Minibinder mutations against a Paenibacillus SMI1/KNR4 family protein

Target sequence: MNESLKRNINKLKTQLASNPDSILIGQIHDGNPQPEMEDKNGALAEYTQFLQECDGASFGEIILFPVRELSRNQFYVETLAGGTETWLFIGHILYEPLVINKTDGKVYMFYGDEPVDWPEECFGSFDHFLMDYAFGKKYLDLVPVDLEDGWVRLIRELDGWTTRLPY

Starting binder, 66 residues: MSEKKRKRYERYKRLGLYVAALYEYYLETGSEDEEEFRRVLREKFGVPEEDIENVLLFTMLAIQAR

Predicted structure:
Amino acid sequence: MNESLKRNINKLKTQLASNPDSILIGQIHDGNPQPEMEDKNGALAEYTQFLQECDGASFGEIILFPVRELSRNQFYVETLAGGTETWLFIGHILYEPLVINKTDGKVYMFYGDEPVDWPEECFGSFDHFLMDYAFGKKYLDLVPVDLEDGWVRLIRELDGWTTRLPY
Amino acid sequence: MSEKKRKRYERYKRLGLYVAALYEYYLETGSEDEEEFRRVLREKFGVPEEDIENVLLFTMLAIQAR
Repeated sequence: MNESLKRNINKLKTQLASNPDSILIGQIHDGNPQPEMEDKNGALAEYTQFLQECDGASFGEIILFPVRELSRNQFYVETLAGGTETWLFIGHILYEPLVINKTDGKVYMFYGDEPVDWPEECFGSFDHFLMDYAFGKKYLDLVPVDLEDGWVRLIRELDGWTTRLPY
Repeated sequence: MSEKKRKRYERYKRLGLYVAALYEYYLETGSEDEEEFRRVLREKFGVPEEDIENVLLFTMLAIQAR
């Protein structure tokens, strides 16, 4: 995992721990030193390294499953074109499923009940998904909140996040 | 707000209501039958076709978390 991401995760853990109301904003669980993950081609390497730092989280409205829940949740991707050989169901955002493509290691989101087509959004690599969406300005593109949102207020203080927006 | 973001927000609100309704049906009947759930969503709750599989998915996730 990128060292900047590790620093940001640790900063968020500290900030959330110091606020009694933080459970309504986010939750970051302890890392799993040996996450059980089948990864034949290395496409899940960034995700596996993330689980070593954080095994399950809610980053505002972005929900990521702990590794122990992954197996029971994969019934969803069995219905998709490519099935479990292609997709790993890792969480969700506002009732939309969030998956990793096991071939390219990129994070995607599906919408609606037309799963045989290509997913509607690609968020790039897992580290880019964290940097740009979970911990970055593009969170505002996914979640219908403004700059006063509790999670947005936390991530605005992270290294690498800039206030390029006027307000 | 972009048209896409506004549509996502409206879908989010709508899906939340549908999941709650189907979960209540599960609690009242004890049923976990997916085809029965799809029929109930279509016929009883009037859920649009494009929402049915997401509502089913998130209801099943909630049931498994019990």

The binder meets the target with two helices. Helix 1 runs past target Leu94, Tyr95, Glu96, Tyr111 and Pro144. Helix 3 also reaches Tyr95 and Glu96, then crosses an aromatic patch made of target Phe75, Tyr76 and Phe89. All structures and effects described here are computed predictions, plausible but untested by measurement.

Each design is compared with the parent, the best design so far. Mutations are always in the binder, and the residues they contact are the target's unless stated otherwise.

1. Tyr12Phe and Phe58Asn. Tyr12 rests on Leu94 and Tyr95, and Phe58 on His92, Tyr95 and Glu96. The pair is flagged for a possible affinity loss, and the parent stays. Phe12 keeps both contacts. Asn58 hydrogen-bonds to the Tyr95 backbone but leaves His92 and Glu96. Either the missing hydroxyl or the missing ring could be responsible.

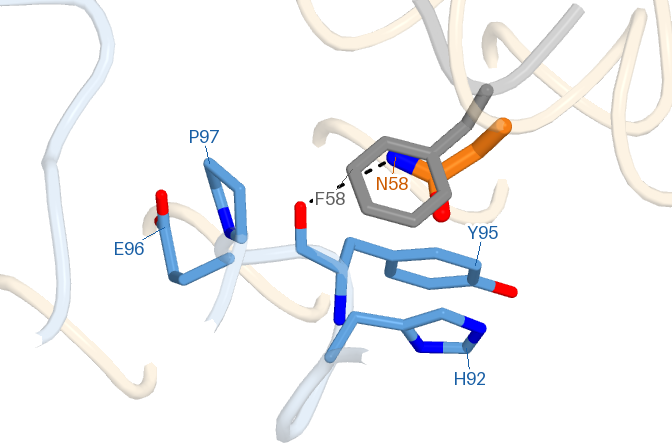
Phe58Asn with target His92, Tyr95, Glu96 and Pro97; in close-ups the old side chain is gray, the new one orange and the target's residues blue. These views use one predicted model apiece and draw its polar contacts as dashes; the text follows the consensus of the predictions, so the two can differ.

2. Gly16Leu and Asn54Arg. Gly16 only grazes Tyr95, while Asn54 hydrogen-bonds to Glu96 and the Tyr95 backbone. In the model, the pair seems favorable to binding, and this design becomes the parent. Leu16 lies against Tyr95, and Arg54 keeps the backbone bond while forming a salt bridge with Glu96. Added nonpolar cover and charge pairing may both help, as may leucine's greater preference for a helix.

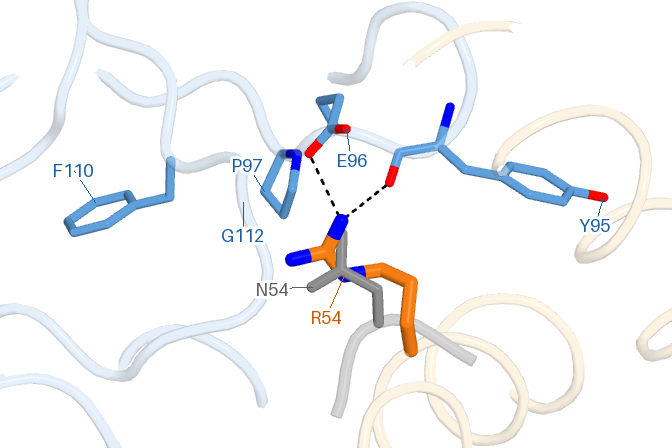
Asn54Arg with target Tyr95, Glu96, Pro97, Phe110 and Gly112.

3. Arg8Lys and Leu61Glu. Arg8 pairs with Glu96 and leans on Tyr111; Leu61 sits against Asn73, Phe75 and Phe89. The predicted interface is far worse than the parent's. The model cannot place the binder reliably, so there are no new contacts to read. Burying a carboxylate among phenylalanines is probably costly, though the shorter lysine may contribute.

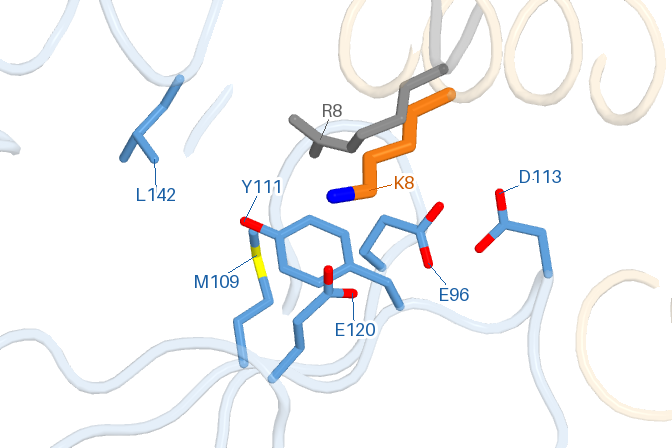
Arg8Lys with target Glu96, Met109, Tyr111, Asp113, Glu120 and Leu142.

4. Tyr12His and Val19Ala. Both original residues touch Tyr95, and Tyr12 also covers Leu94. Here predicted binding is greatly diminished, and no dependable binding mode emerges. Both replacements are smaller and less hydrophobic, so they plausibly thin the cover around Tyr95.

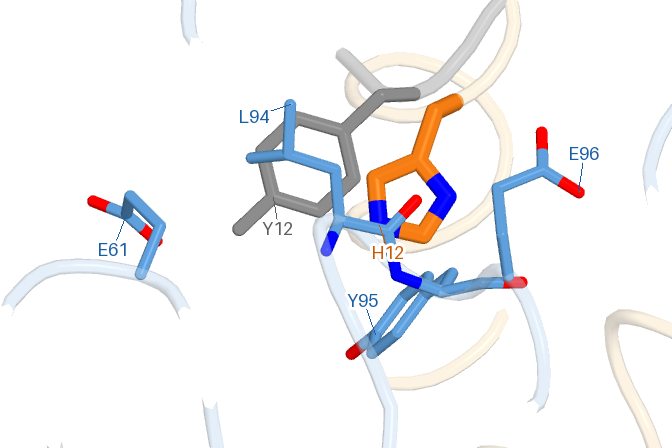
Tyr12His, laid onto the parent's pose, with target Glu61, Leu94, Tyr95 and Glu96.

5. Val19Arg and Met60Leu. Val19 contacts Tyr95, and Met60 just brushes Phe75. With these installed, the design is expected to be a far inferior binder. Its position on the target is uncertain. A long, charged arginine in place of a compact nonpolar contact is the likelier cause, but Leu60 is not tested alone.

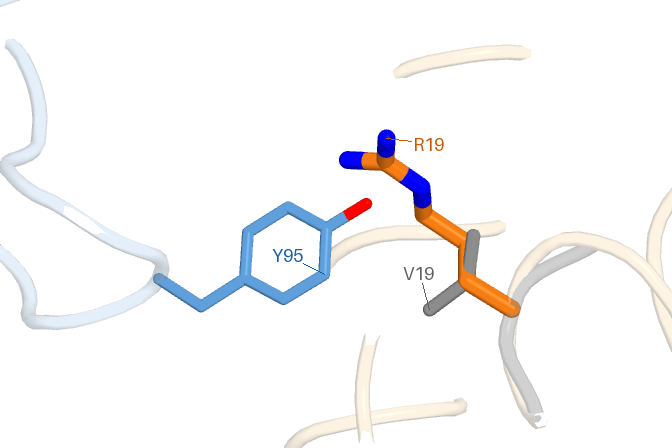
Val19Arg, laid onto the parent's pose, with target Tyr95.

6. Phe58Ile and Ala65Lys. Phe58 lies against His92 and Tyr95, and Ala65 is at the edge of contact with Arg72. The prediction flags a large affinity loss and gives no trustworthy pose. Branched isoleucine may fit poorly where a flat ring sat, and Lys65 could bring a positive charge close to Arg72.

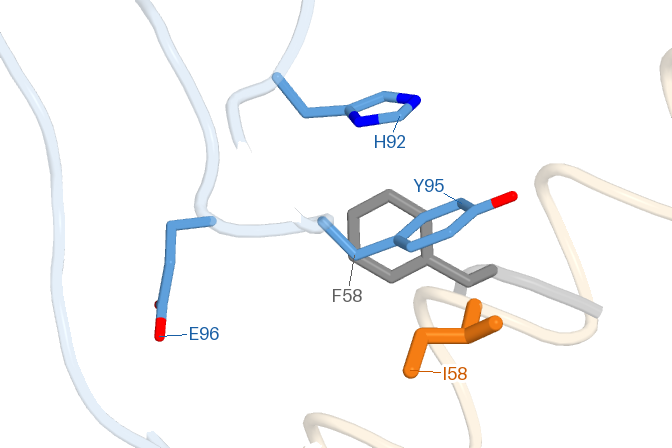
Phe58Ile with target His92, Tyr95 and Glu96.

7. Lys4Ile and Arg8Lys. Lys4 skims Tyr111, while Arg8 contacts it and forms a salt bridge with Glu96. The pair seems unfavorable to modelled binding. Ile4 makes no lasting contact, and Lys8 keeps Tyr111 but loses the bridge, which may explain the drop. Since Lys8 still allows a pose here, Leu61Glu probably accounts for much of the larger loss in design 3.

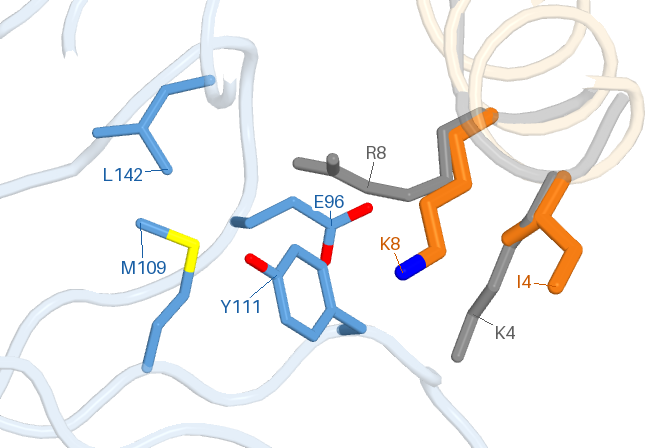
Arg8Lys and Lys4Ile with target Glu96, Met109, Tyr111 and Leu142.

8. Leu57Phe and Gln64Arg. Leu57 touches Phe75 and Tyr76. Gln64 touches Phe75, and its backbone hydrogen-bonds to Arg72. The computed interface is much poorer than the parent's. Phe57 adds Phe89, but binder Leu61 loses both Phe75 and Phe89, suggesting that the ring crowds out its neighbor. Arg64 gives up the hydrogen bond and lies against Arg72, a like charge.

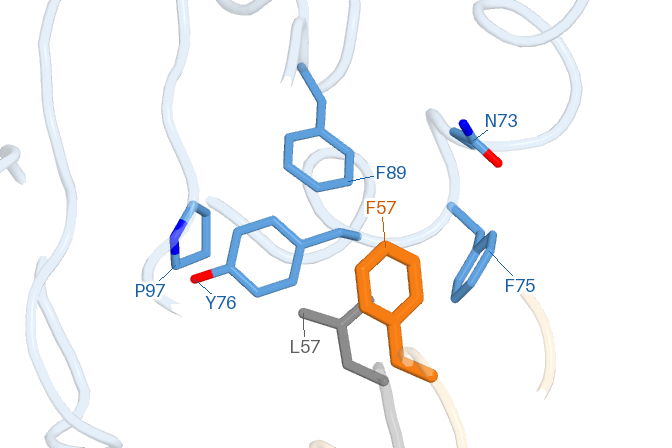
Leu57Phe with target Asn73, Phe75, Tyr76, Phe89 and Pro97.

9. Val19Phe and Arg54His. Val19 contacts Tyr95, and Arg54 bonds to the Tyr95 backbone and pairs with Glu96. Binding is predicted to be sharply diminished, with no settled placement of the binder. Histidine is shorter and mostly neutral, so it is unlikely to keep the salt bridge. Phenylalanine may also be too bulky at position 19.

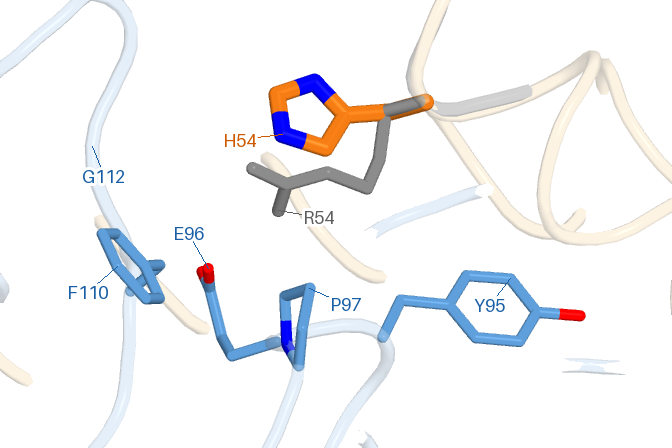
Arg54His, laid onto the parent's pose, with target Tyr95, Glu96, Pro97, Phe110 and Gly112.

10. Leu61Phe and Gln64Val. Leu61 meets Asn73, Phe75 and Phe89, while Gln64 meets Phe75 and bonds to Arg72 through its backbone. With this pair, the model expects a much weaker binder. Phe61 touches Phe65 and Asn73 but neither Phe75 nor Phe89. Val64 keeps the backbone bond and also leaves Phe75. The ring is probably too large for leucine's seat.

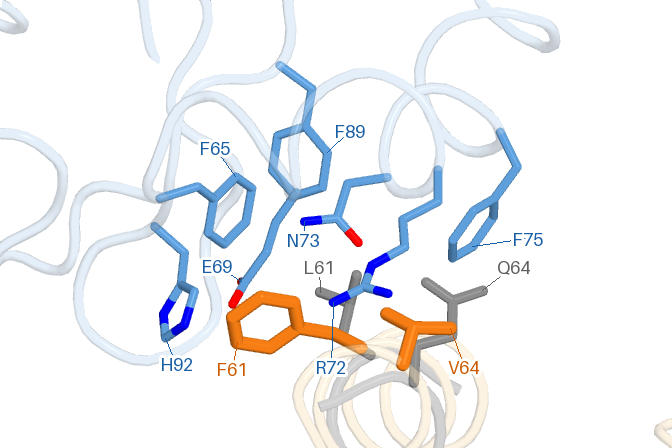
Leu61Phe and Gln64Val with target Phe65, Glu69, Arg72, Asn73, Phe75, Phe89 and His92.

11. Lys5Ala and Gln64Asn. Lys5 hydrogen-bonds to the Leu140 backbone, and Gln64 has its Phe75 contact and backbone bond to Arg72. The model flags an affinity gain, and this design becomes the parent. Ala5 nestles against Leu142 and Pro144. Asn64 keeps the existing bond and adds hydrogen bonds to Asn73 and the Arg72 backbone. A methyl seems to suit the nonpolar loop and a short amide the polar helix, though their shares cannot be separated.

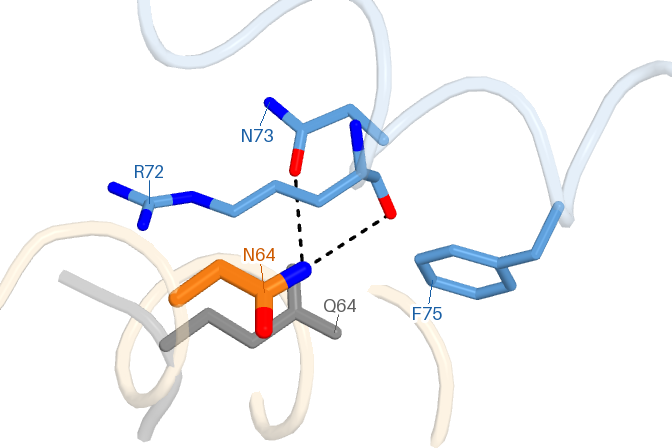
Gln64Asn with target Arg72, Asn73 and Phe75.

12. Arg8Pro and Phe58Ser. Arg8 now lies along Leu94 and Glu96, forms salt bridges with Glu96 and Glu121, and bonds to the Leu142 backbone. Phe58 contacts His92 and Tyr95. The pair appears strongly unfavorable to predicted binding, and no reliable complex results. Proline cannot make arginine's bonds and may distort helix 1, while serine offers little surface in place of the ring.

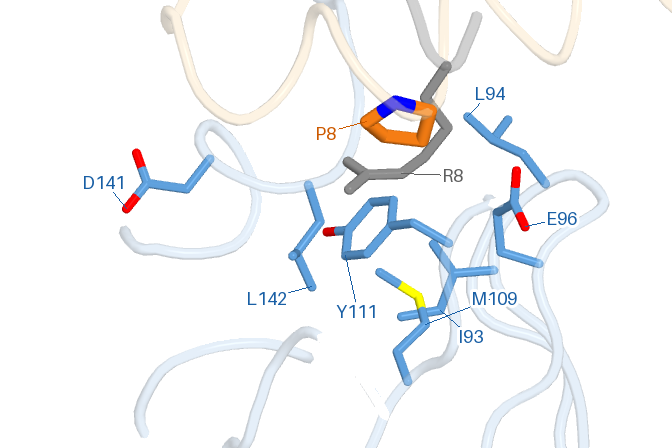
Arg8Pro with target Ile93, Leu94, Glu96, Met109, Tyr111, Asp141 and Leu142.

13. Lys7Glu and Phe58Asn. Lys7 has no persistent target contact, and Phe58 rests on His92 and Tyr95. The modelled interface is about equal to that of the parent, which is retained. Glu7 also stays clear of the target. Asn58 again bonds to the Tyr95 backbone, perhaps offsetting the lost ring, and binder Tyr12 gains a hydrogen bond to target Glu61. This hints that Tyr12Phe contributes to the loss in design 1, although the parents differ.

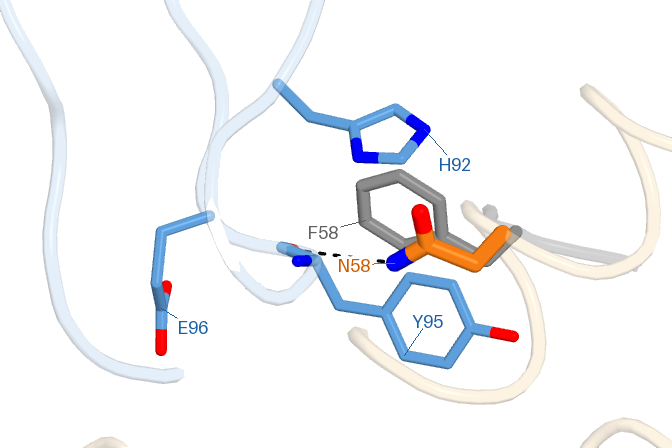
Phe58Asn with target His92, Tyr95 and Glu96.

14. Leu57Pro and Ala65Gly. Leu57 contacts Phe75 and Tyr76, and Ala65 lightly touches Glu69 and Arg72. Here computed binding is severely diminished, and the model finds no convincing arrangement. Proline and glycine both tend to destabilize helices, so helix 3 may lose its shape as well as the leucine contact.

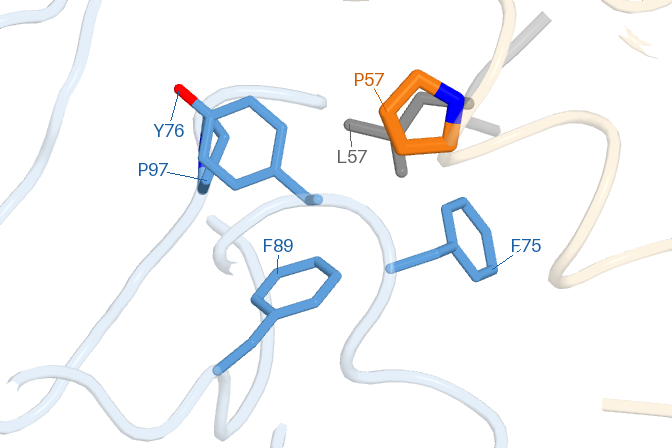
Leu57Pro with target Phe75, Tyr76, Phe89 and Pro97.

15. Arg8Trp and Leu15Val. Arg8 links Leu94, Glu96, Glu121 and the Leu142 backbone; Leu15 touches Tyr95. With both installed, the binder is predicted to be far inferior. Trp8 lies against Glu96, Met109 and Tyr111 without arginine's polar bonds. Val15 still reaches Tyr95, but binder Ala5, Tyr9 and Val19 lose Pro144, Leu94 and Tyr95, respectively. The bulky indole may be displacing helix 1.

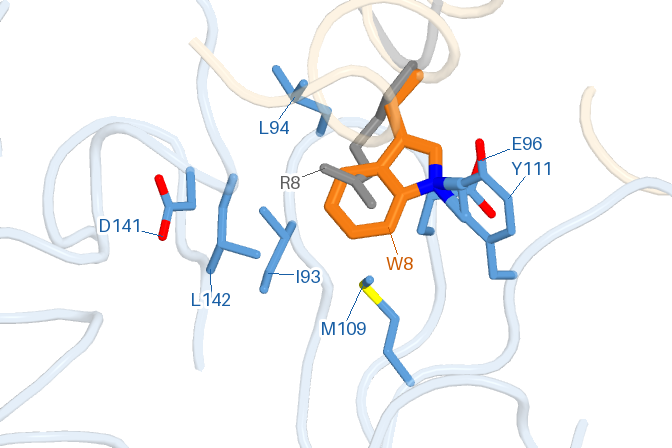
Arg8Trp with target Ile93, Leu94, Glu96, Met109, Tyr111, Asp141 and Leu142.

16. Arg6Val and Leu61Val. Arg6 grazes Pro144, and Leu61 contacts Phe65, Asn73, Phe75 and Phe89. The pair is flagged for a predicted affinity gain and is carried forward in the new parent. Val6 remains peripheral. Val61 keeps only Phe65 and Phe89, but binder Leu57 gains Phe89, and binder Phe58 gains Phe89 and Pro97. The smaller side chain may let helix 3 settle closer, though a contribution from Val6 is not excluded.

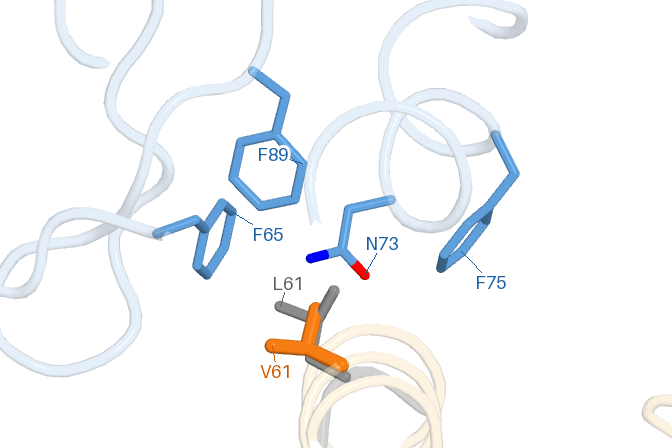
Leu61Val with target Phe65, Asn73, Phe75 and Phe89.

17. Arg8Val and Arg11Tyr. Arg8 touches Leu94 and Glu96 and bonds to the Leu142 backbone, while Arg11 forms a salt bridge with Asp113. These mutations seem unfavorable to binding in the model. Val8 contacts Leu94, Glu96 and Tyr111, and Tyr11 contacts Glu96 and Gly112, but the hydrogen bond and bridge are gone. Nonpolar contact apparently does not replace the two arginines on this acidic surface.

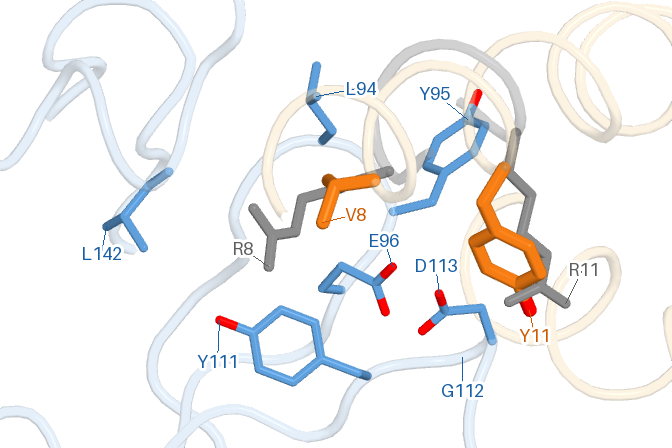
Arg8Val and Arg11Tyr with target Leu94, Tyr95, Glu96, Tyr111, Gly112, Asp113 and Leu142.

18. Val19Ala and Arg54Glu. Val19 touches Tyr95, and Arg54 now hydrogen-bonds to the backbones of Tyr95 and Gly112. The predicted interface is far worse than the parent's. Ala19 still reaches Tyr95. Glu54 loses both hydrogen bonds and puts a negative charge near Glu96, and binder Arg11 loses its bridge to Asp113. The charge reversal is the likelier cause.

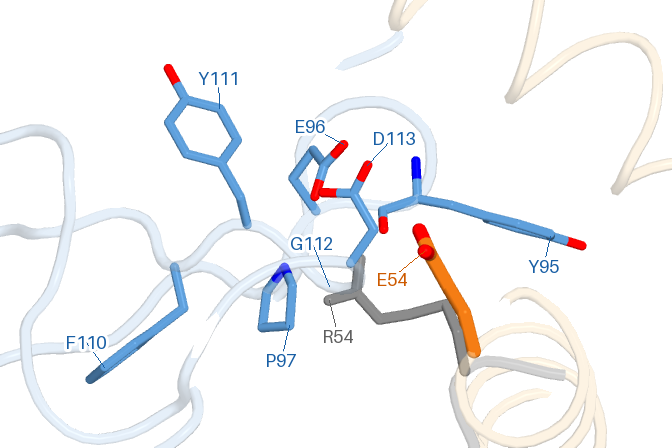
Arg54Glu with target Tyr95, Glu96, Pro97, Phe110, Tyr111, Gly112 and Asp113.

The best design overall is design 16, which carries Lys5Ala, Arg6Val, Gly16Leu, Asn54Arg, Leu61Val and Gln64Asn. It is predicted to bind far better than the starting binder, and its interface is modelled with confidence.

Final sequence: MSEKAVKRYERYKRLLLYVAALYEYYLETGSEDEEEFRRVLREKFGVPEEDIERVLLFTMVAINAR

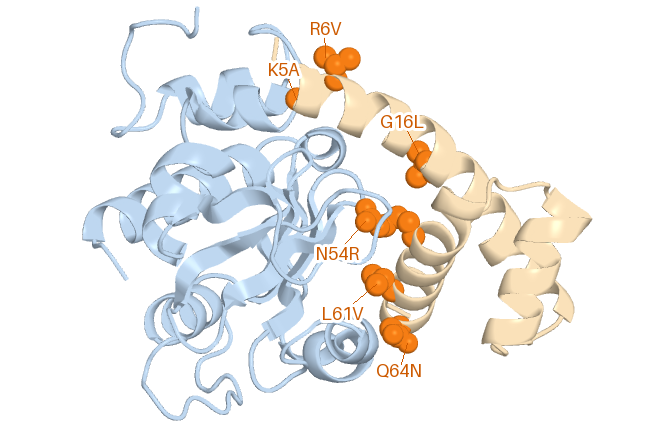
The whole final complex, with the target pale blue, the binder pale orange and the side chains that differ from the start as orange spheres.

Mutations come in pairs throughout, so preferences at single positions are inferences. The predictions favor nonpolar cover around target Tyr95, supplied by binder Tyr12, Leu15, Leu16, Val19 and Phe58. Asparagine can be tolerated at 58, where it bonds to the target backbone, whereas designs with isoleucine or serine there fare badly.

Near target Glu96 and Asp113, the predictions favor arginine at binder positions 8, 11 and 54, since it offers both positive charge and the reach to donate hydrogen bonds to target backbone. On the aromatic patch they favor modest aliphatic side chains, leucine at 57 and valine at 61. At the two ends of the site they favor small residues: alanine at 5 against target Leu142 and Pro144, and asparagine at 64 bonding to target Arg72 and Asn73.

The predictions argue against acids at binder positions 54 and 61, aromatic rings at 8, 57 and 61, added positive charge near target Arg72, reduced cover on target Tyr95, and proline within either contacting helix.